Substitutions in a nanobody designed against a bacterial nucleotidyltransferase family protein

Target sequence: MIDPRFLQVLHTIHERLSDSAVSWALTGSLGFALQGVPVEPHDIDIQTDEVGAYAIEERLSEWVSSRVNFSSTERIRSHFGALTIGGIRVEIMGAIQKRLEDGTWEDPVDLACHKRIVEVEGMRVPVLSLEYEVQAYRKLGRFERAALLEEWLRRDADRRVSAASESA

Starting nanobody sequence: QGQLVESGGGLVQPGGSLRLSCADAGDLLSRVDAAWYRQAPGKERELVARIDIDGVLDYADFVKGRFTISRDNAKSTLYLQMNSLKPEDTAMYYCAREEGKLGLEEYWGQGTRVTVSA

Structure prediction before any mutation:
């Protein structure tokens, strides 16, 4: 069960972005939880494109705690910012890129290729697929985290197969 | 304001042990991803070990079971137990807290020197 405070904040975000052309999707623990992974969300993470990062900041400007700006570490870069809504940290990552093993940067993520729609409390919420998230963790060298998520995916697929055969 | 302060480095013989500590006066280490990195002269900084917000651990391949990362949430302190030290482990060791999604907001200490010498 997701803490209702996260769903309340998600309603605010969804409402403010619903009439926009902004392409976005939830990632991280809330995105995992909405897809049935048994985790408790720690914050709300939004992936978007470059233009979207600044548009989201503007549309939610009253809650900005860190302005969107291009940020880069040795392994990951994006147009990154943060909000605080209802005491919950909300992160914005536009045009996220991961550094590959050969030292070059991947192309920015094409969100359309990886979105799933989850219906929750009357909202149609875009989330990044768990398959994408496994690969993203691997690219960042977070192999144990990737393995844990991949194991859950395998078990979930088995449950769905078993449920389908029972109805036959 | 949180400041990361590393301690516990020093000169040690091959096969010896050291325990590195990292204190965070801001009391934020228990609510973020935390890591130890190291940098030898002329080399790039590299991950040694990470403990994420959920307690999931990742170690670099060169660790091979010799080091253990841990966190004491009550003391807001990160530890690195280093056993079976080798000359190749000689480096400056840095504590980092990695706030934001996947470490986009990194905060570093000033480092503690480890020298492994016969």

The site on this nucleotidyltransferase family protein had a basic patch and a hydrophobic one. Acidic residues in the binder's CDR1 and CDR2 loops faced target Arg142 and Arg145, while CDR3 lay against target Ile76, Phe80, Met93 and Leu140. Residues are numbered sequentially along each chain. All structures and binding effects described here were predicted, and none is an experimental finding.

Carrying Asp52 to Gly, Ile53 to Tyr and Asp58 to Ser in CDR2, the binder was predicted to attach far less firmly than the starting design. Asp52 had formed salt bridges with target Arg142 and Arg145, Ile53 had rested on target His42, and Asp58 had hydrogen-bonded to the target backbone at Phe143 and Glu144. The mutant could not be placed reliably. Removing two acids beside a basic patch was a plausible cause.

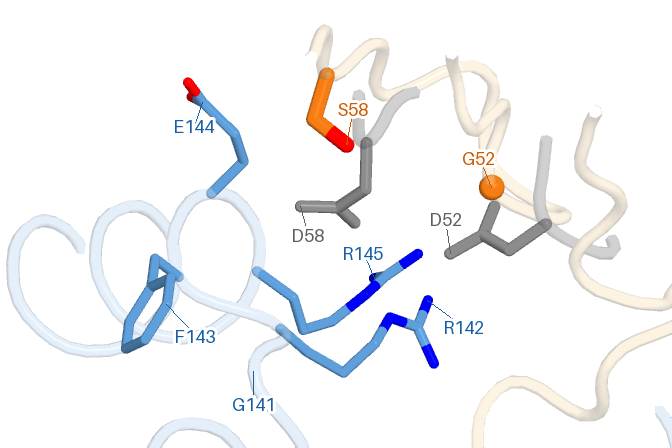
Binder Asp58 to Ser and Asp52 to Gly near target Arg142 through Arg145, with old side chains gray, new ones orange and target residues blue. Here and below, any dashes link polar atoms that lie close in one sampled model; some don't hold up in repeat predictions, and the text doesn't count them.

The mutant with Asp54 to His and Val56 to Glu, also in CDR2, was expected to be far less able to bind. Asp54 had engaged target His42 and Arg145, and Val56 had nestled against target Glu144, Arg145 and Leu148. No dependable pose emerged, but histidine would forfeit a salt bridge and glutamate might repel target Glu144.

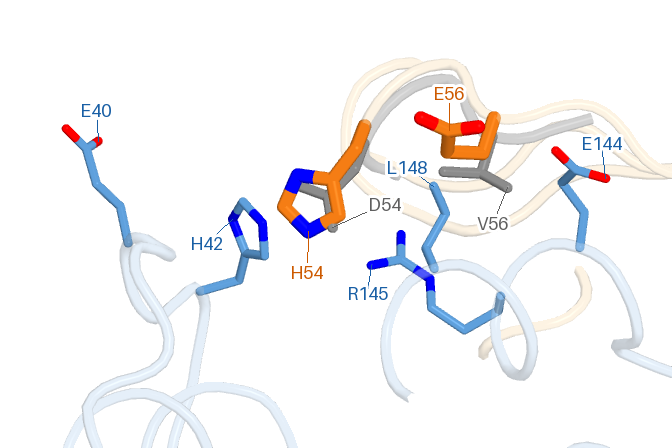
Binder Asp54 to His and Val56 to Glu, overlaid on the earlier pose near target His42, Glu144, Arg145 and Leu148.

Leu104 to Asp with Glu106 to Thr in CDR3 greatly weakened predicted binding. Leu104 had lain against target Ile76 and Phe80, and Glu106 against target Thr73. The new arrangement was uncertain, although a charge among those hydrophobic side chains would probably be costly.

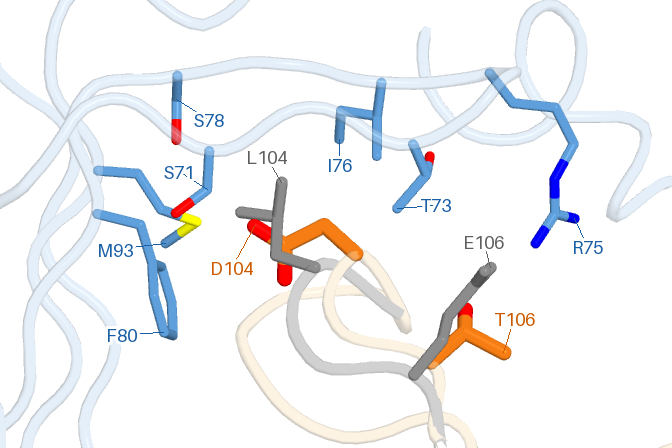
Binder Leu104 to Asp and Glu106 to Thr, overlaid on the earlier pose near target Thr73, Ile76 and Phe80.

With Val56 to Ala and Glu106 to His, the binder's modelled grip loosened sharply. Alanine would cover less of the target helix around Leu148, but with the pose unresolved and the residue facing target Thr73 also changed, neither substitution could be blamed alone.

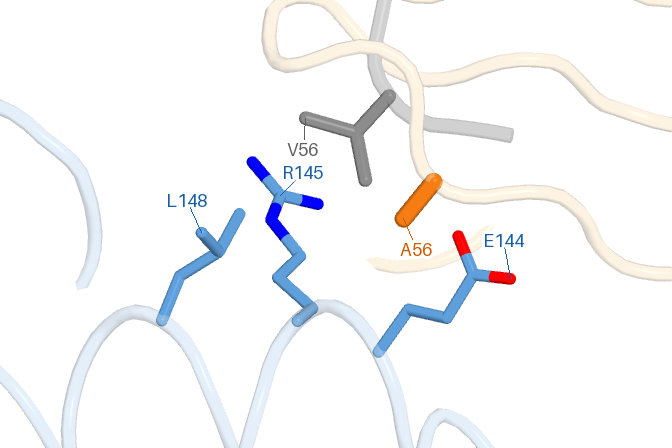
Binder Val56 to Ala near target Glu144, Arg145 and Leu148.

All told, the Leu102 to Gly mutant was predicted to bind about as well as the starting design. This CDR3 leucine had contacted target Ile76 and Leu140, whereas glycine only grazed the surface around target Ile76, Phe80 and Met93. The side chain appeared dispensable, but the substitution was not kept.

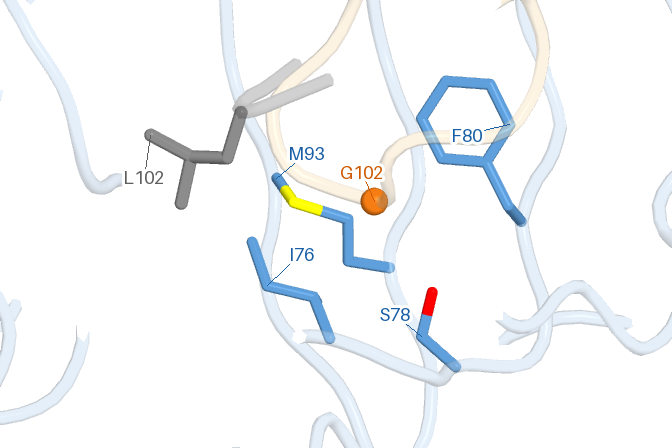
Binder Leu102 to Gly near target Ile76, Phe80 and Met93, with the old binder overlaid on the new pose.

When Arg50 to Pro and Leu57 to Asn were made in CDR2, predicted binding was far poorer. Arg50 had leaned on target Arg142 despite their like charges, and Leu57 had only brushed target Glu144. Proline may have distorted the binder's backbone, though no trustworthy pose was available to check this.

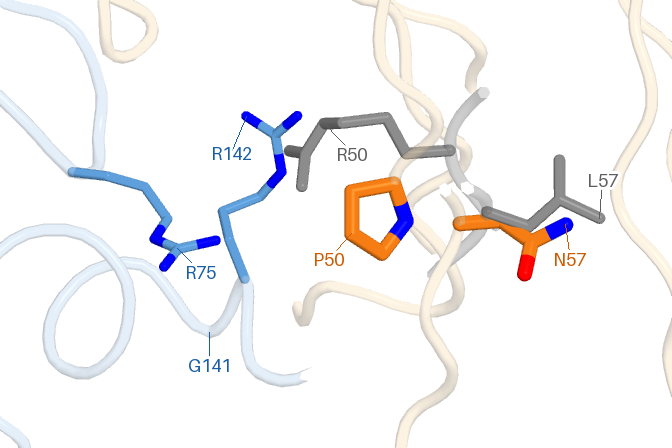
Binder Arg50 to Pro and Leu57 to Asn, with target Arg75, Gly141 and Arg142.

Carrying Arg50 to Glu and, in CDR3, Gly100 to Asp, the binder was computed to attach far less firmly. Its position on the target was left unclear. An acid at position 50 might seem suited to target Arg75 and Arg142, but Gly100 had sat near target Phe80, Arg89 and Glu91, where aspartate could bring crowding or repel the glutamate.

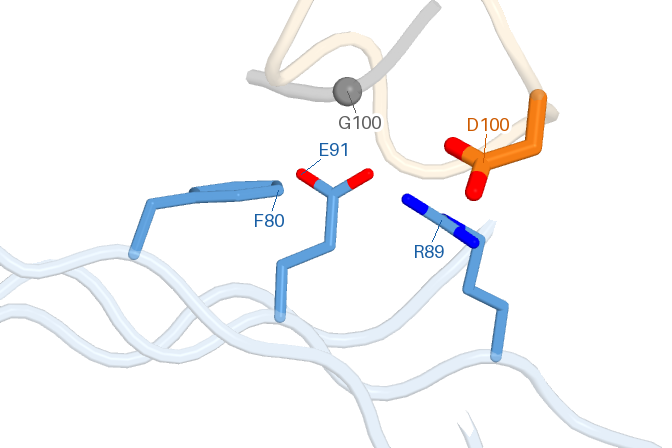
Binder Gly100 to Asp, overlaid on the earlier pose near target Phe80, Arg89 and Glu91.

Glu105 to Asp in CDR3 was expected to leave the binder far less able to bind. Glutamate had lain across target Phe80 and formed a salt bridge with target Arg89. The mutant had no reliable pose, but its shorter side chain may have offered the aromatic ring less nonpolar surface and a closer charge.

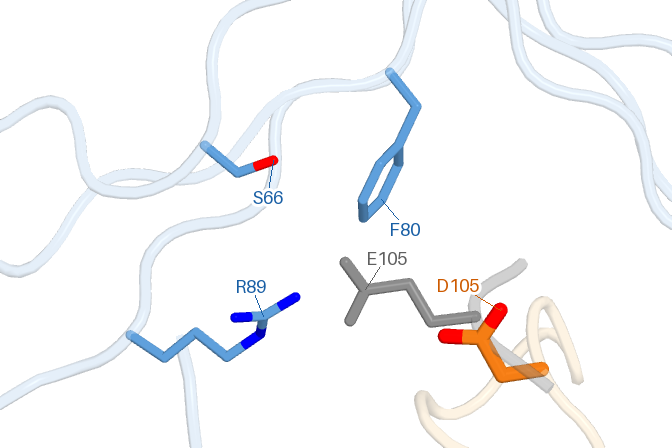
Binder Glu105 to Asp near target Ser66, Phe80 and Arg89.

Asp58 to Tyr alone greatly weakened predicted binding. The small aspartate had fitted against target Arg142 while hydrogen-bonding to the backbone of target Phe143 and Glu144, at the start of a helix. A bulky ring probably could not do the same, though its placement remained uncertain.

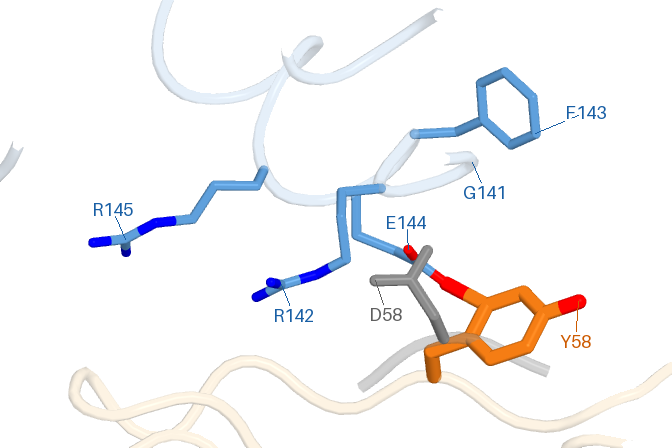
Binder Asp58 to Tyr near target Arg142, Phe143 and Glu144.

With Asp52 to Glu and Glu105 to Leu, the modelled grip tightened, and this mutant replaced the starting sequence as the best design so far. Glu52 kept the salt bridges to target Arg142 and Arg145, while Leu105 gave up the one to target Arg89 and offered target Phe80 a nonpolar partner. Elsewhere, binder Glu98 paired with target Arg142 and binder Leu104 reached target Ser78, but binder Asp54 lost its hydrogen bond to target His42. The contributions of the two substitutions could not be separated, and both were carried forward.

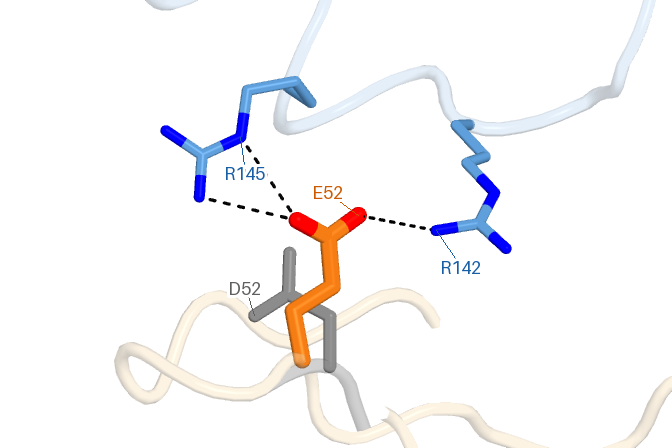
Binder Asp52 to Glu near target Arg142 and Arg145.

Overall, the mutant adding Asp54 to Gln and Glu106 to Ser was predicted to bind far more weakly than the best design so far. No convincing complex was obtained. Neutral glutamine could not preserve the salt bridge to target Arg145, and serine might have offered target Thr73 less contact.

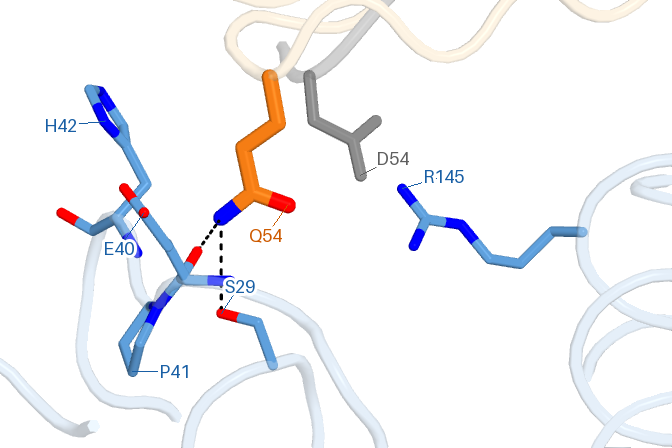
Binder Asp54 to Gln near target His42 and Arg145.

When Asp58 to Trp and Gly100 to Trp were made, computed binding was far poorer. Asp58 had held the target backbone at Phe143 and Glu144, and the backbone of Gly100 had hydrogen-bonded to target Glu91. The binder could not be positioned with confidence, perhaps because such close approaches left no room for tryptophan.

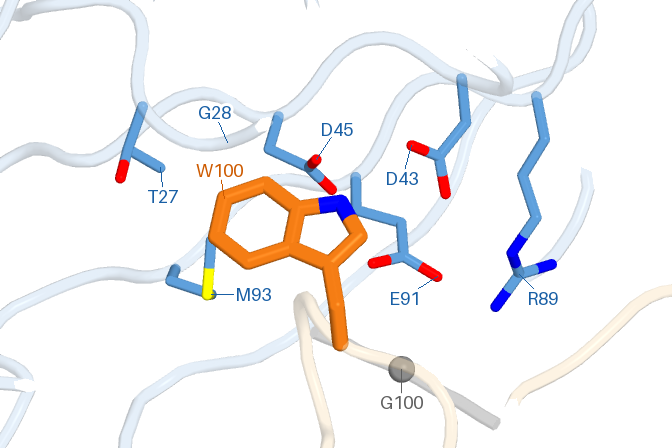
Binder Gly100 to Trp, overlaid on the earlier pose near target Asp45, Arg89 and Glu91.

Carrying Ile53 to Thr and Val56 to Ile, the binder was predicted to attach less firmly. Ile56 met the same target residues as valine had (Glu144, Arg145 and Leu148), whereas Thr53 no longer made steady contact with target His42. That loss offered one explanation, although the extra bulk at position 56 could also have mattered.

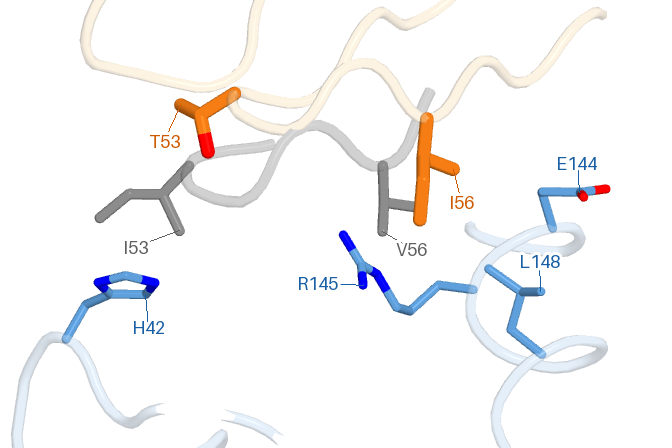
Binder Val56 to Ile and Ile53 to Thr near target His42, Glu144, Arg145 and Leu148.

Leu105 to Arg was expected to leave the binder less able to bind. Arginine stayed against target Phe80 and added a hydrogen bond to its backbone, so the contacts did not explain the decline.

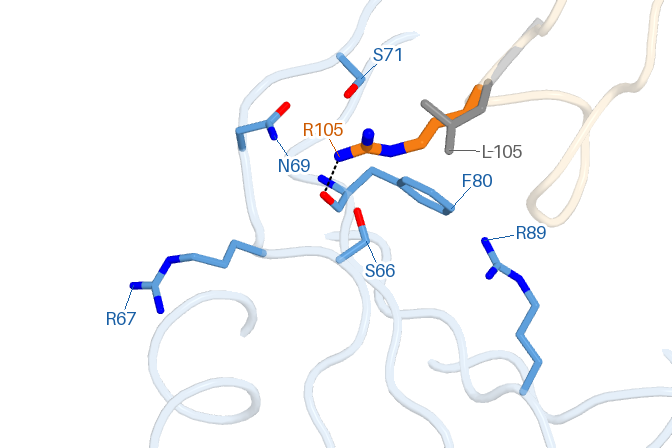
Binder Leu105 to Arg near target Ser66, Asn69, Phe80 and Arg89.

Leu102 to Gly, Leu105 to Arg and Glu106 to Ile together strengthened predicted binding, and all three entered the best design so far. Arg105 now hydrogen-bonded to target Ser66, Asn69 and Ser71 as well as the Phe80 backbone. Ile106 remained against target Thr73, while Gly102 only skimmed target Ile76, Leu140 and Arg142. Binder Glu99 gained contact with target Phe80 and a salt bridge to target Arg89, and binder Lys101 traded contacts with target Asp45 and Glu91 for a hydrogen bond to target Thr27. Neither Gly102 nor Arg105 had helped singly, suggesting that the gain came from Ile106 or from a joint resettling of CDR3.

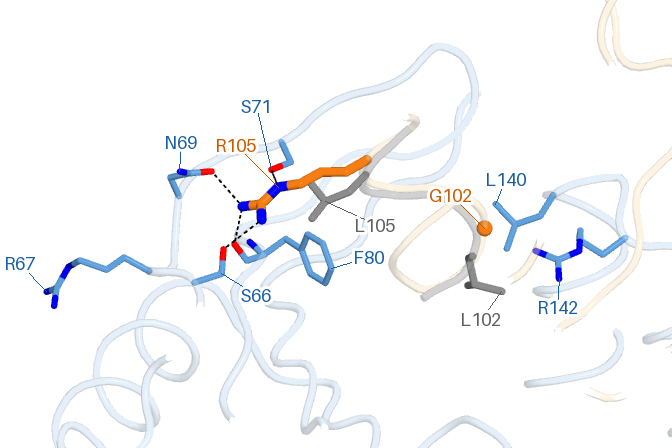
Binder Leu105 to Arg and Leu102 to Gly near target Ser66, Asn69, Ser71, Phe80 and Leu140.

With Leu57 to Ile, the modelled grip tightened, and the substitution was kept. Either side chain made only glancing contact with target Glu144, leaving no direct explanation. Neighboring Asp58 regained packing against target Glu144, while binder Arg50 drew away from target Arg142 and binder Arg105 lost its hydrogen bond to target Ser71.

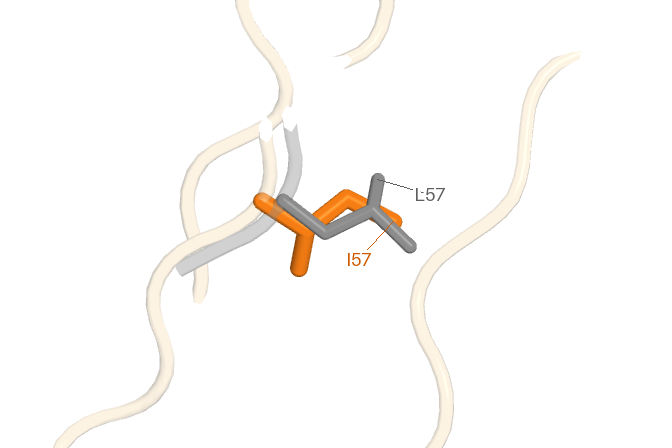
Binder Leu57 to Ile, with no target residue close enough to be drawn.

The best design overall carried Glu52, Ile57, Gly102, Arg105 and Ile106. It was predicted to bind far better than the starting design, through a confidently modelled interface.

Final nanobody sequence: QGQLVESGGGLVQPGGSLRLSCADAGDLLSRVDAAWYRQAPGKERELVARIEIDGVIDYADFVKGRFTISRDNAKSTLYLQMNSLKPEDTAMYYCAREEGKGGLRIYWGQGTRVTVSA

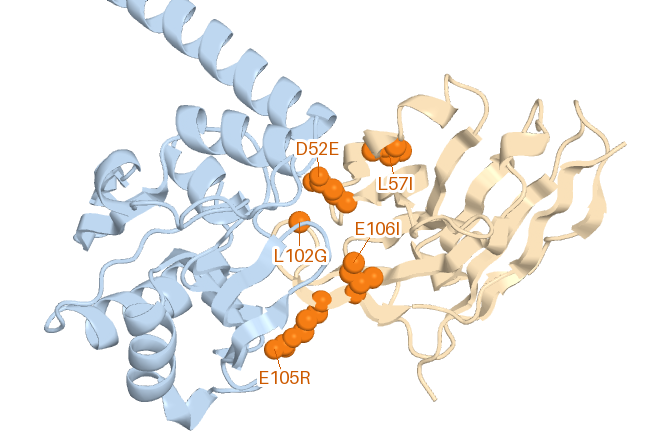
The whole final complex, with the target pale blue, the binder pale orange and side chains that differ from the start as orange spheres.

The predictions favored acids at binder positions 33, 52 and 54 to meet target Arg142 and Arg145, and aspartate at 58 for the target backbone at Phe143 and Glu144. Beside these, binder Ile53 and Val56 supplied nonpolar contact with target His42 and Leu148. In CDR3, the favored design set hydrophobic Leu104 against target Ile76, Phe80 and Met93, and kept a small Gly100 beside target Glu91. Binder Glu99 and Lys101 paired with target Arg89 and Glu133, respectively. Position 105 suited a side chain long enough to lie on target Phe80, with arginine favored only alongside Gly102 and Ile106.

The predictions disfavored aromatic bulk at binder position 58 and aspartate at 105. Mutants that removed the acid at 52 or 54, replaced Arg50 or Val56, enlarged Gly100 or put a charge at 104 also fared poorly, though each of those changes was tested only in combination.